Mutating a nanobody against a DUF4154 domain-containing protein

The target is a DUF4154 domain-containing protein from a Terriglobia bacterium, and the sequence may represent just one domain. The binder is a 113-residue nanobody. All structures and binding effects here come from prediction rather than measurement.

Target sequence: MGTPTASWEPRWCGVFTERSPGDSKIRRAPRMRFHFTVAVGLALVITAAWGQVADEYQVKAFFLYNFTRYVEWPAQRFNSPSDPLVICVLGQNPFGNALEEAVKGKAVDGRTLVVRGLSDLHPPCTCHILFVSASERKRFQAAAGVVRTAGVLTVGEAEGFVNDGGVINFKLDDGKVRFEINVEAAAQEQLHISSKLLSLARIVRK

Starting nanobody: EVQLVESGGGVVQPGGSLRLSCVASRIGFRIDFPAWYRQTPGNQRDWLATIVKTVIIDYADSVKGRFTVSRDNAKNTVYLQMNSLRPEDTALYYCRDIQTGYWGQGTLVTVSS

The predicted pose of the binder on its target:
């Protein structure tokens, strides 16, 4: 009795299916269980302030979800019309729960969206989107030649990610999340990027 | 400090409509990445809709088809058109700029027969 492996290729991208709470946790307020009204008011103020600090990765998660809506993958990246779109996070997960919440209960062109953690990169990759955090840039560089032709939307956040062969790189501009797209890298991946998404990006040519 | 200001809340019968507006309190502050949320008592704020420029528009399943988010960039104003309102839409409605984290104080919508 074996699990069908042809549609998943589980050994290719490694599987890190459970997020580590320690590395992705948002800094939590101390427990403020005072029996006085003043303590209740203080706890509410602290909660509101911390919600604002966590917004960078909520914005990036929102964009990762929307990339699934505005990018078309080559047909051979799927075995059936109902195969999921897979968003992978390489290494430590900086999103906490934000990425899974962004895709929860959503589908694109009849495909559910799933989020997976990866511990390393091995070809061939089942990921349609591969997010590479800044700490994983060197690991991506080592595998970029194989990933660049695998029909994978690679998304980074470290300076130089596009020069490493990445397709999309997030940048902070005056505290705001922006992104650049290397259209030649997208073409090498056989990805079609909607003109709507391109209009939001800084276009990079190599 | 910048504060977003919602308006247009009120009392409406089931099946009715309301249009919410959101502006910034400081002149010159551009609302960049607006989203609408709502909150019922005892619950977390629920995301409803987002509009990035006029290009990326998305909705929560609970409001898709009934609510429309839009913006007028010349007026730096964000709108939420709410149609076919139901009693379960009764909530405090918030505008947020996700890029900066600024929230409004909320505008109350009550849907009752």
């Amino acid at each position: 009795m074996g699990t069908p492996t042809a549609s998943w290729e589980p050994r290719w991208c490694g599987v890190f299916t459970e997020r580590s709470p320690g590395d992705s946790k948002i800094r939590r307020a101390p427990r403020m269980r005072f029996h006085f009204t003043v303590a209740v008011g203080l706890a509410l103020v602290i909660t509101a302030a911390w919600g604002q600090v966590a917004d960078e990765y909520q914005v990036k998660a929102f964009f990762l979800y929307n990339f699934t809506r505005y990018v078309e993958w080559p047909a051979q990246r799927f075995n059936s019309p109902s195969d999921p779109l897979v968003i992978c996070v390489l290494g430590q997960n900086p999103f906490g729960n934000a990425l899974e919440e962004a895709v929860k209960g959503k589908a694109v062109d009849g495909r559910t969206l799933v989020v997976r953690g990866l511990s390393d990169l091995h070809p061939p990759c089942t990921c349609h989107i591969l997010f590479v955090s800044a700490s994983e840039r060197k690991r991506f560089q080592a595998a970029a030649g194989v990933v660049r032709t695998a029909g994978v939307l690679t998304v980074g956040e470290a300076e130089g990610f596009v020069n490493d062969g990445g397709v999309i790189n997030f940048k902070l501009d005056d505290g705001k999340v922006r992104f650049e797209i290397n259209v030649e890298a997208a073409a090498q991946e056989q990805l079609h990027i909607s003109s709507k998404l391109l209009s939001l990006a800084r276009i990079v040519r190599k | 400090e910048v504060q977003l200001v919602e308006s247009g809340g009120g009392v409406v019968q089931p099946g009715g409509s309301l249009r919410l507006s959101c502006v910034a309190s400081r002149i010159g502050f551009r609302i960049d990445f607006p989203a609408w949320y709502r909150q019922t008592p005892g619950n977390q704020r629920d995301w409803l809709a987002t509009i990035v420029k006029t290009v990326i528009i998305d909705y929560a399943d609970s409001v898709k088809g009934r609510f429309t988010v839009s913006r007028d960039n010349a007026k730096n104003t964000v709108y939420l058109q709410m149609n076919s309102l139901r009693p379960e839409d009764t909530a405090l409605y918030y505008c947020r700029d996700i890029q900066t984290g600024y929230w409004g104080q909320g505008t109350l919508v009550t849907v009752s027969s």

Numbering is sequential along each chain, with no antibody scheme. The target's site has a hydrophobic helical patch (Val59, Phe62, Phe63, Tyr70, Leu200), with Arg69 and the strand residues Lys106, Lys176, Val177 and Arg178 around it. The starting nanobody meets it with all three CDR loops. Mutations always refer to the nanobody, and each variant is built on and compared with the best so far, the working design.

1. Predicted affinity after I98Y stands below that of the starting design. In CDR3, Tyr98 rests against the target's Val59 just as isoleucine does, while the nanobody's Val52 loses touch with the target's Leu200. The ring finds no new partner, though that hardly explains the drop.

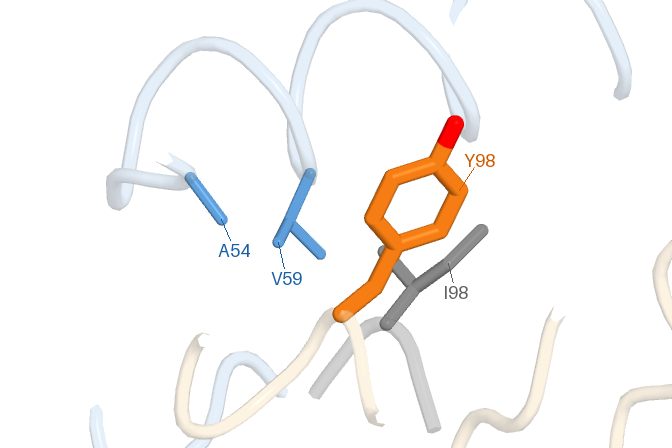
I98Y beside target Ala54 and Val59, with the old side chain gray, the new one orange and target residues blue. Here and below, any dashes link polar atoms that lie close in one sampled model; a bond that most other predictions lack is treated as absent in the text.

2. V52P+D58E is classed as strongly affinity-reducing in the prediction. Before these CDR2 mutations, Val52 lies against the target's Phe62 and Leu200, and Asp58 forms salt bridges with its Arg69 and Lys106. Afterwards, no reliable pose emerges. Proline may distort the loop or the longer glutamate may misplace its charge, but the effects can't be separated.

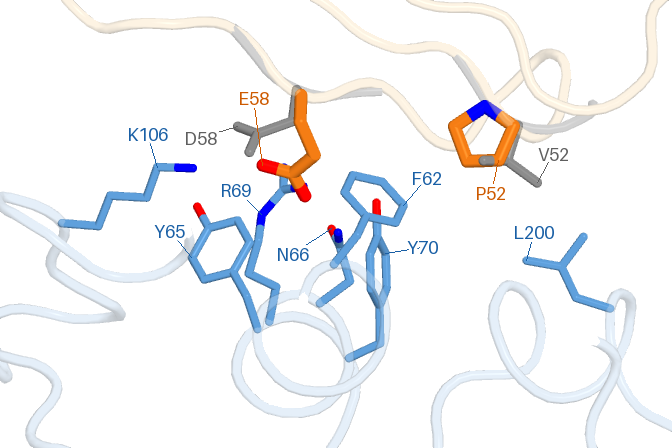
V52P+D58E laid onto the earlier design's pose, near target Phe62, Arg69, Lys106 and Leu200.

3. Relative to the working design, V52Y strengthens the modelled association, and it is carried forward. Tyr52 keeps the target's Leu200 and trades Phe62 for Phe63, while the nanobody's Gln99 gains Val59. An aromatic ring plausibly fills this hydrophobic patch better than valine. There are apparent costs: the nanobody's Thr50 and Ile56 lose Phe62 and Tyr70 respectively, and its Lys53 nears the like-charged target Arg178.

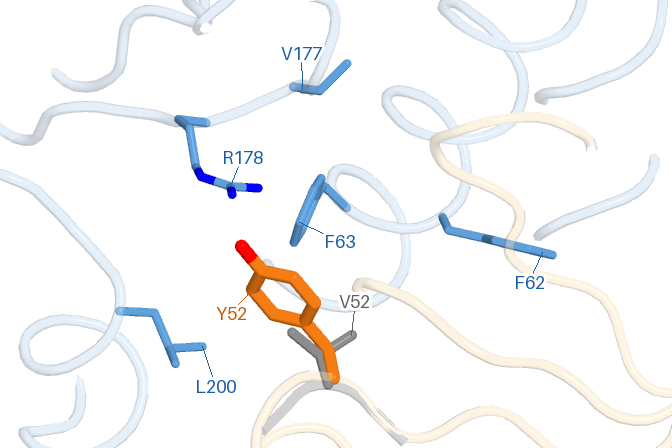
V52Y among target Phe62, Phe63, Arg178 and Leu200.

4. In this binder, I98V+G101A is predicted to reduce binding sharply. Ile98 sits against the target's Val59 and Phe62, whereas Val98 makes only a backbone hydrogen bond with Ala54. Position 101 goes from grazing target Asp55 to grazing Val53. The pose shifts, with the nanobody's Phe33 gaining Phe62 and its Gln99 losing contact with Val177. A shorter side chain or the loss of glycine's flexibility could be responsible.

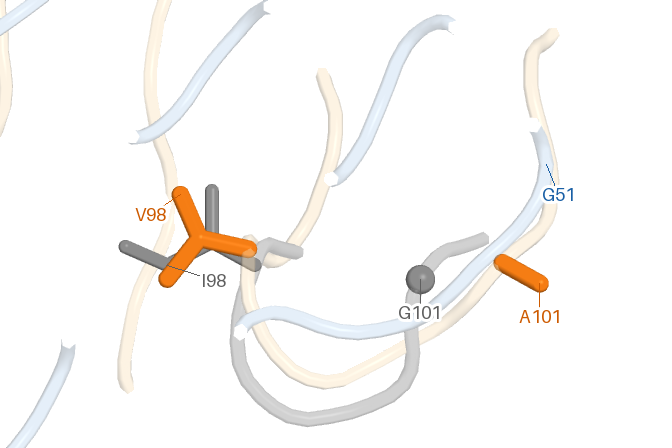
I98V+G101A near target Gly51, with the old binder laid onto the new pose.

5. For F33V+D58Y, the model expects binding to fall steeply. In the working design, Phe33 of CDR1 covers the target's Val59 and Phe63, while Asp58 hydrogen-bonds to Tyr65, touches Arg69 and pairs with Lys106. The variant can't be placed with confidence. It gives up hydrophobic bulk and a negative charge together, so either might matter.

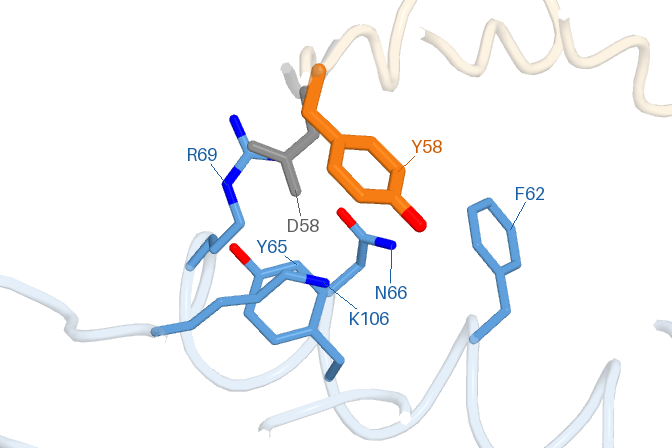
D58Y with target Tyr65, Arg69 and Lys106.

6. F29Y+I98L likely favors complex formation, and both mutations join the working design. Position 29 in CDR1 has no consistent target contact with either ring. Leu98 keeps the target's Phe62 but lets go of Val59. These contacts don't explain the gain, and neither mutation can claim it alone.

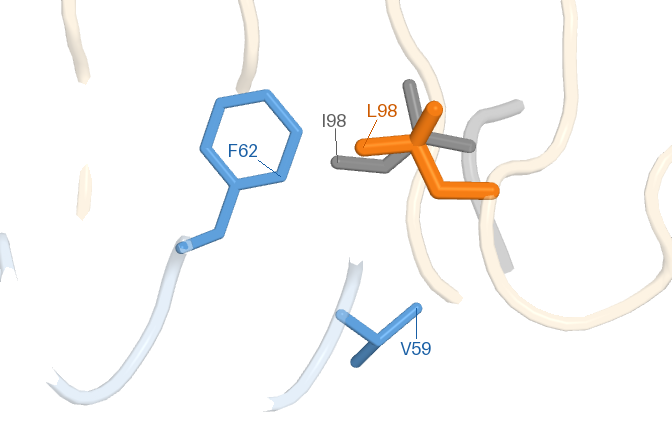
I98L beside target Val59 and Phe62.

7. Predicted affinity after F33L stands above that of the working design, so leucine stays. Position 33 moves from the target's Val59 and Phe63 to Phe62. The nanobody's Ile56 also gains Phe62, while its Leu98 loses that contact and its Tyr52 loses a hydrogen bond to Arg178. Perhaps the smaller, still hydrophobic leucine lets the loops settle more comfortably around Phe62.

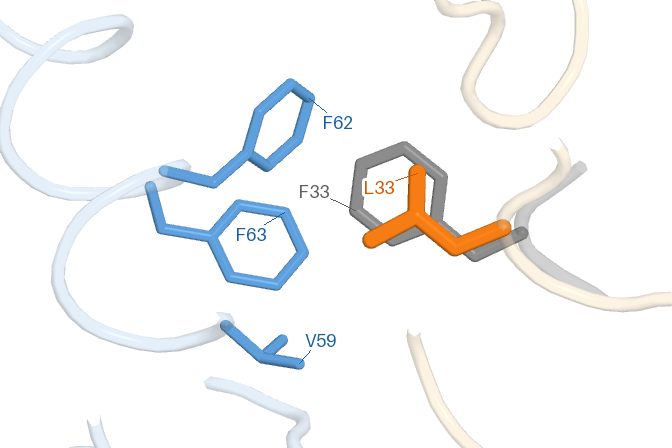
F33L facing target Val59, Phe62 and Phe63.

8. Q99I is classed as strongly affinity-reducing by the model. Gln99 in CDR3 lies along the target's Lys176 and hydrogen-bonds to the backbone of Val177. With isoleucine, no convincing pose is found. Its side chain can't make that bond, which suggests the glutamine amide anchors the loop to the target's strand.

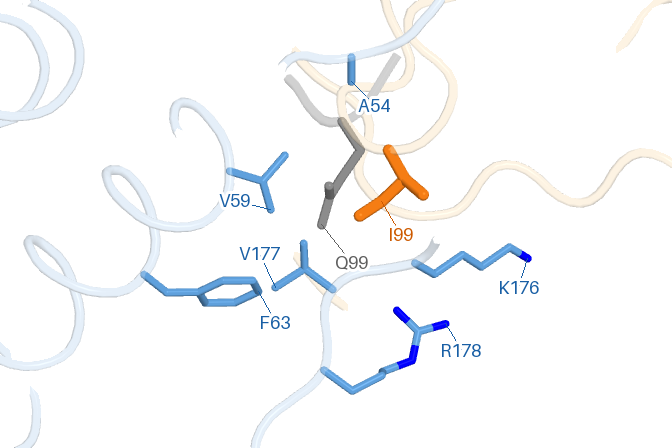
Q99I near target Lys176, Val177 and Arg178.

9. Relative to the working design, Y52D greatly weakens the predicted association. Tyr52 here touches the target's Phe62, Phe63 and Leu200, but aspartate retains only Leu200. The nanobody's Val55 loses a backbone hydrogen bond to Tyr70, its Ile56 loses Phe63, and its Asp32 swaps packing against Lys176 for a salt bridge. A short, charged side chain seems badly suited to this greasy surface.

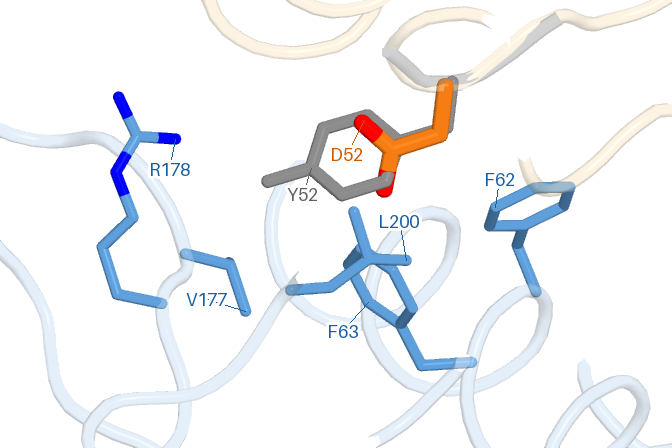
Y52D among target Phe62, Phe63 and Leu200.

10. In this binder, Y29F+Y52D is expected to cut binding heavily. Position 29 still has no lasting contact, and Asp52 again keeps only the target's Leu200. The nanobody's Asp32 gains the Lys176 salt bridge, but its Val55 loses the Tyr70 bond and its Ile56 loses both Phe62 and Phe63. Y52D alone does similar damage, so this says little about position 29.

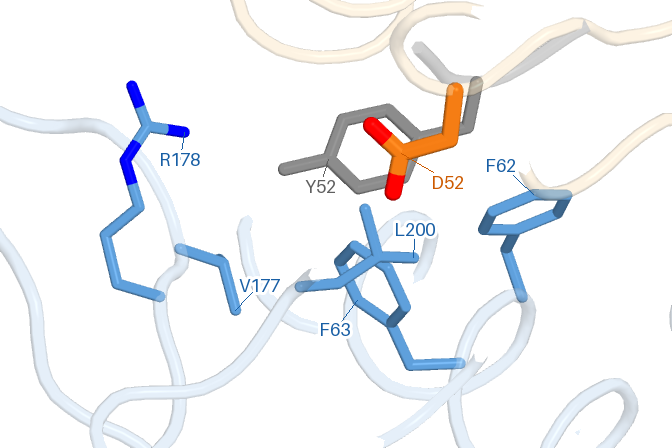
Y52D with target Phe62, Phe63 and Leu200.

11. For V55W+D58Y, the model expects a large fall in binding. In CDR2, Trp55 keeps the target's Lys196 and Leu200 but replaces the backbone hydrogen bond to Tyr70 with packing. Tyr58 gives up the Lys106 salt bridge, spreads over Phe62, Tyr65, Asn66 and Arg69, and hydrogen-bonds to the last two. The nanobody's Leu33 gains Val59, but its Ile56 loses Phe63, Tyr70 and Leu200. The two big rings may be prying Ile56 away from the hydrophobic patch.

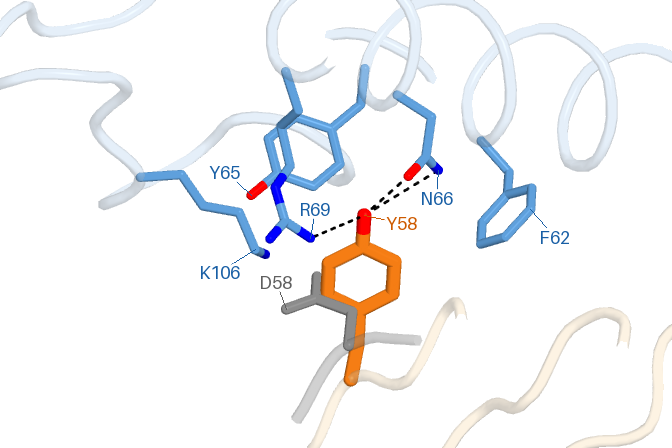
D58Y against target Phe62, Tyr65, Asn66, Arg69 and Lys106.

12. L98M likely leaves complex formation about the same, so leucine remains. Leu98 now only brushes the target's Ala54 and Val59. Methionine adds equally faint contacts with Gln58 and Phe62, and the nanobody's Arg96 gains a hydrogen bond to Gln58. Position 98 appears to be peripheral in this design.

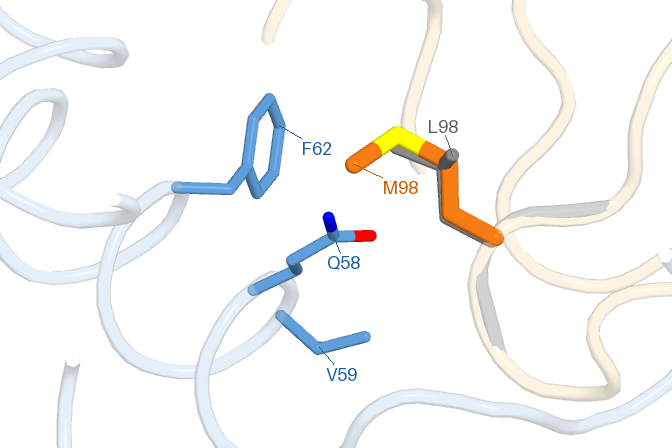
L98M near target Gln58, Val59 and Phe62, with the old binder laid onto the new pose.

13. Predicted affinity after D58Q stands roughly level with that of the working design, which keeps aspartate. The salt bridge to the target's Lys106 gives way to contact with Tyr65 and a hydrogen bond to Asn66, and the nanobody's Leu33 picks up Val59. These may compensate, so the charge at position 58 looks replaceable.

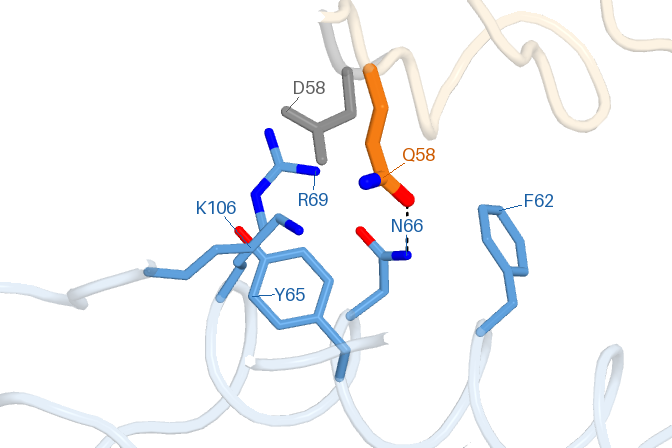
D58Q beside target Tyr65, Asn66 and Lys106.

14. D32R is classed as strongly affinity-reducing in the modelled complex. Both residues at this CDR1 position lean on the target's Lys176. Aspartate also forms a salt bridge with Arg178, whereas arginine puts a positive charge beside it. Turning attraction into repulsion is the probable cause.

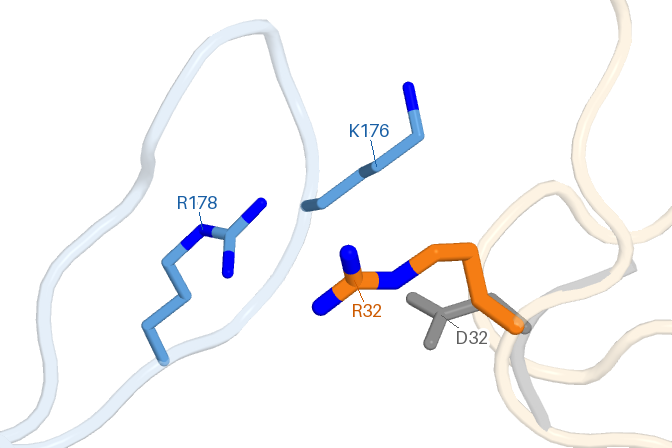
D32R next to target Lys176 and Arg178.

15. Relative to the working design, Y52W+T100V weakens the computed association. Trp52 keeps the target's Phe63 and Leu200 and reaches Phe179, but loses Phe62. In CDR3, Thr100 skims target Gln52, Val53 and Ala54, and valine skims only Ala54. The nanobody's Tyr29 gains Lys176 while its Ile56 loses Phe63. Tryptophan may crowd Ile56, although T100V could also contribute.

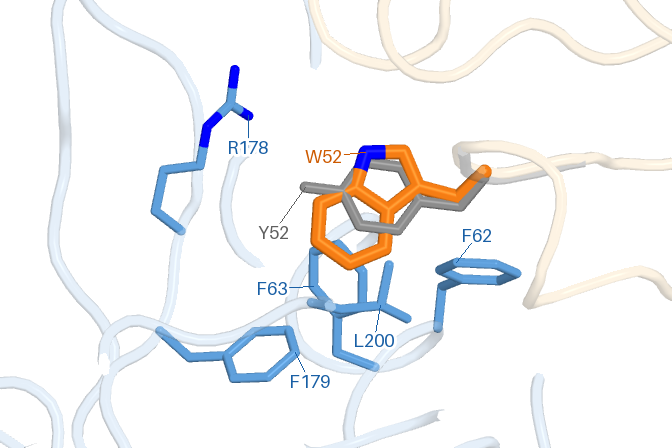
Y52W near target Phe62, Phe63, Phe179 and Leu200, with the old binder laid onto the new pose.

16. In this binder, L98W makes little difference to predicted binding and isn't kept. Tryptophan rests against the target's Phe62 in place of leucine's faint contacts with Ala54 and Val59, and the nanobody's Leu33 gains Val59. There seems to be room for a large ring here, so size alone is a poor explanation for the earlier I98Y result, which came in a different background.

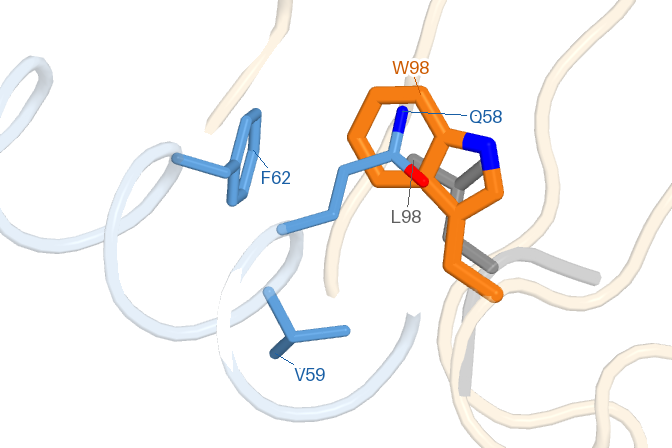
L98W beside target Gln58, Val59 and Phe62.

17. For P34V+Q99E, the model expects binding to drop sharply. Pro34 has no regular target contact, while Gln99 holds the target's Lys176 and the Val177 backbone. The variant yields no dependable pose. Glutamate lacks the amide's hydrogen-bond donor, and losing proline may reshape CDR1, so the cause stays open.

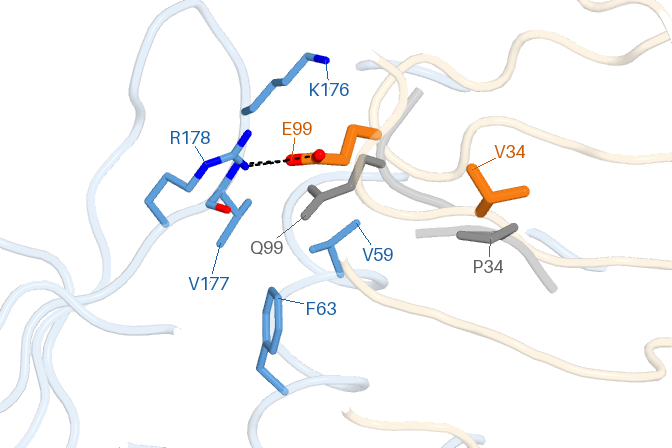
P34V+Q99E near target Lys176, Val177 and Arg178.

The best design overall is variant 7, which carries F29Y+F33L+V52Y+I98L. It is predicted to bind far better than the start, with a confidently modelled interface.

Final nanobody: EVQLVESGGGVVQPGGSLRLSCVASRIGYRIDLPAWYRQTPGNQRDWLATIYKTVIIDYADSVKGRFTVSRDNAKNTVYLQMNSLRPEDTALYYCRDLQTGYWGQGTLVTVSS

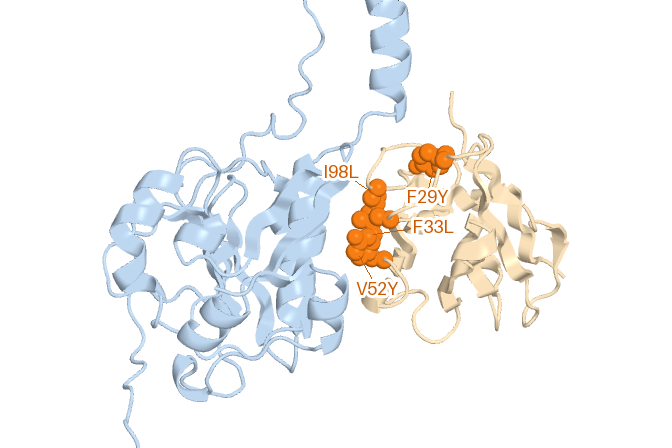
The final complex, with the target pale blue, the nanobody pale orange and side chains that differ from the start as orange spheres.

For this target, the predictions favor hydrophobic cover over Phe62, Phe63 and Leu200. The nanobody's Tyr52 and Ile56 supply most of it, helped by leucine rather than phenylalanine at 33. Around that core, they favor an acidic residue at 32 facing the target's Arg178, and glutamine at 99 to bond with the Val177 backbone. In the final model, nanobody Val55 and Ile57 add backbone hydrogen bonds to the target's Tyr70 and Arg69.

There is more freedom at nanobody position 58, which accepts aspartate or glutamine, and at 98, where leucine, methionine and tryptophan perform similarly. The predictions argue against aspartate at 52, a positive charge at 32 and a nonpolar replacement at 99. Extra bulk in CDR2 that loosens Ile56 also looks unwise, though that evidence comes from paired mutations.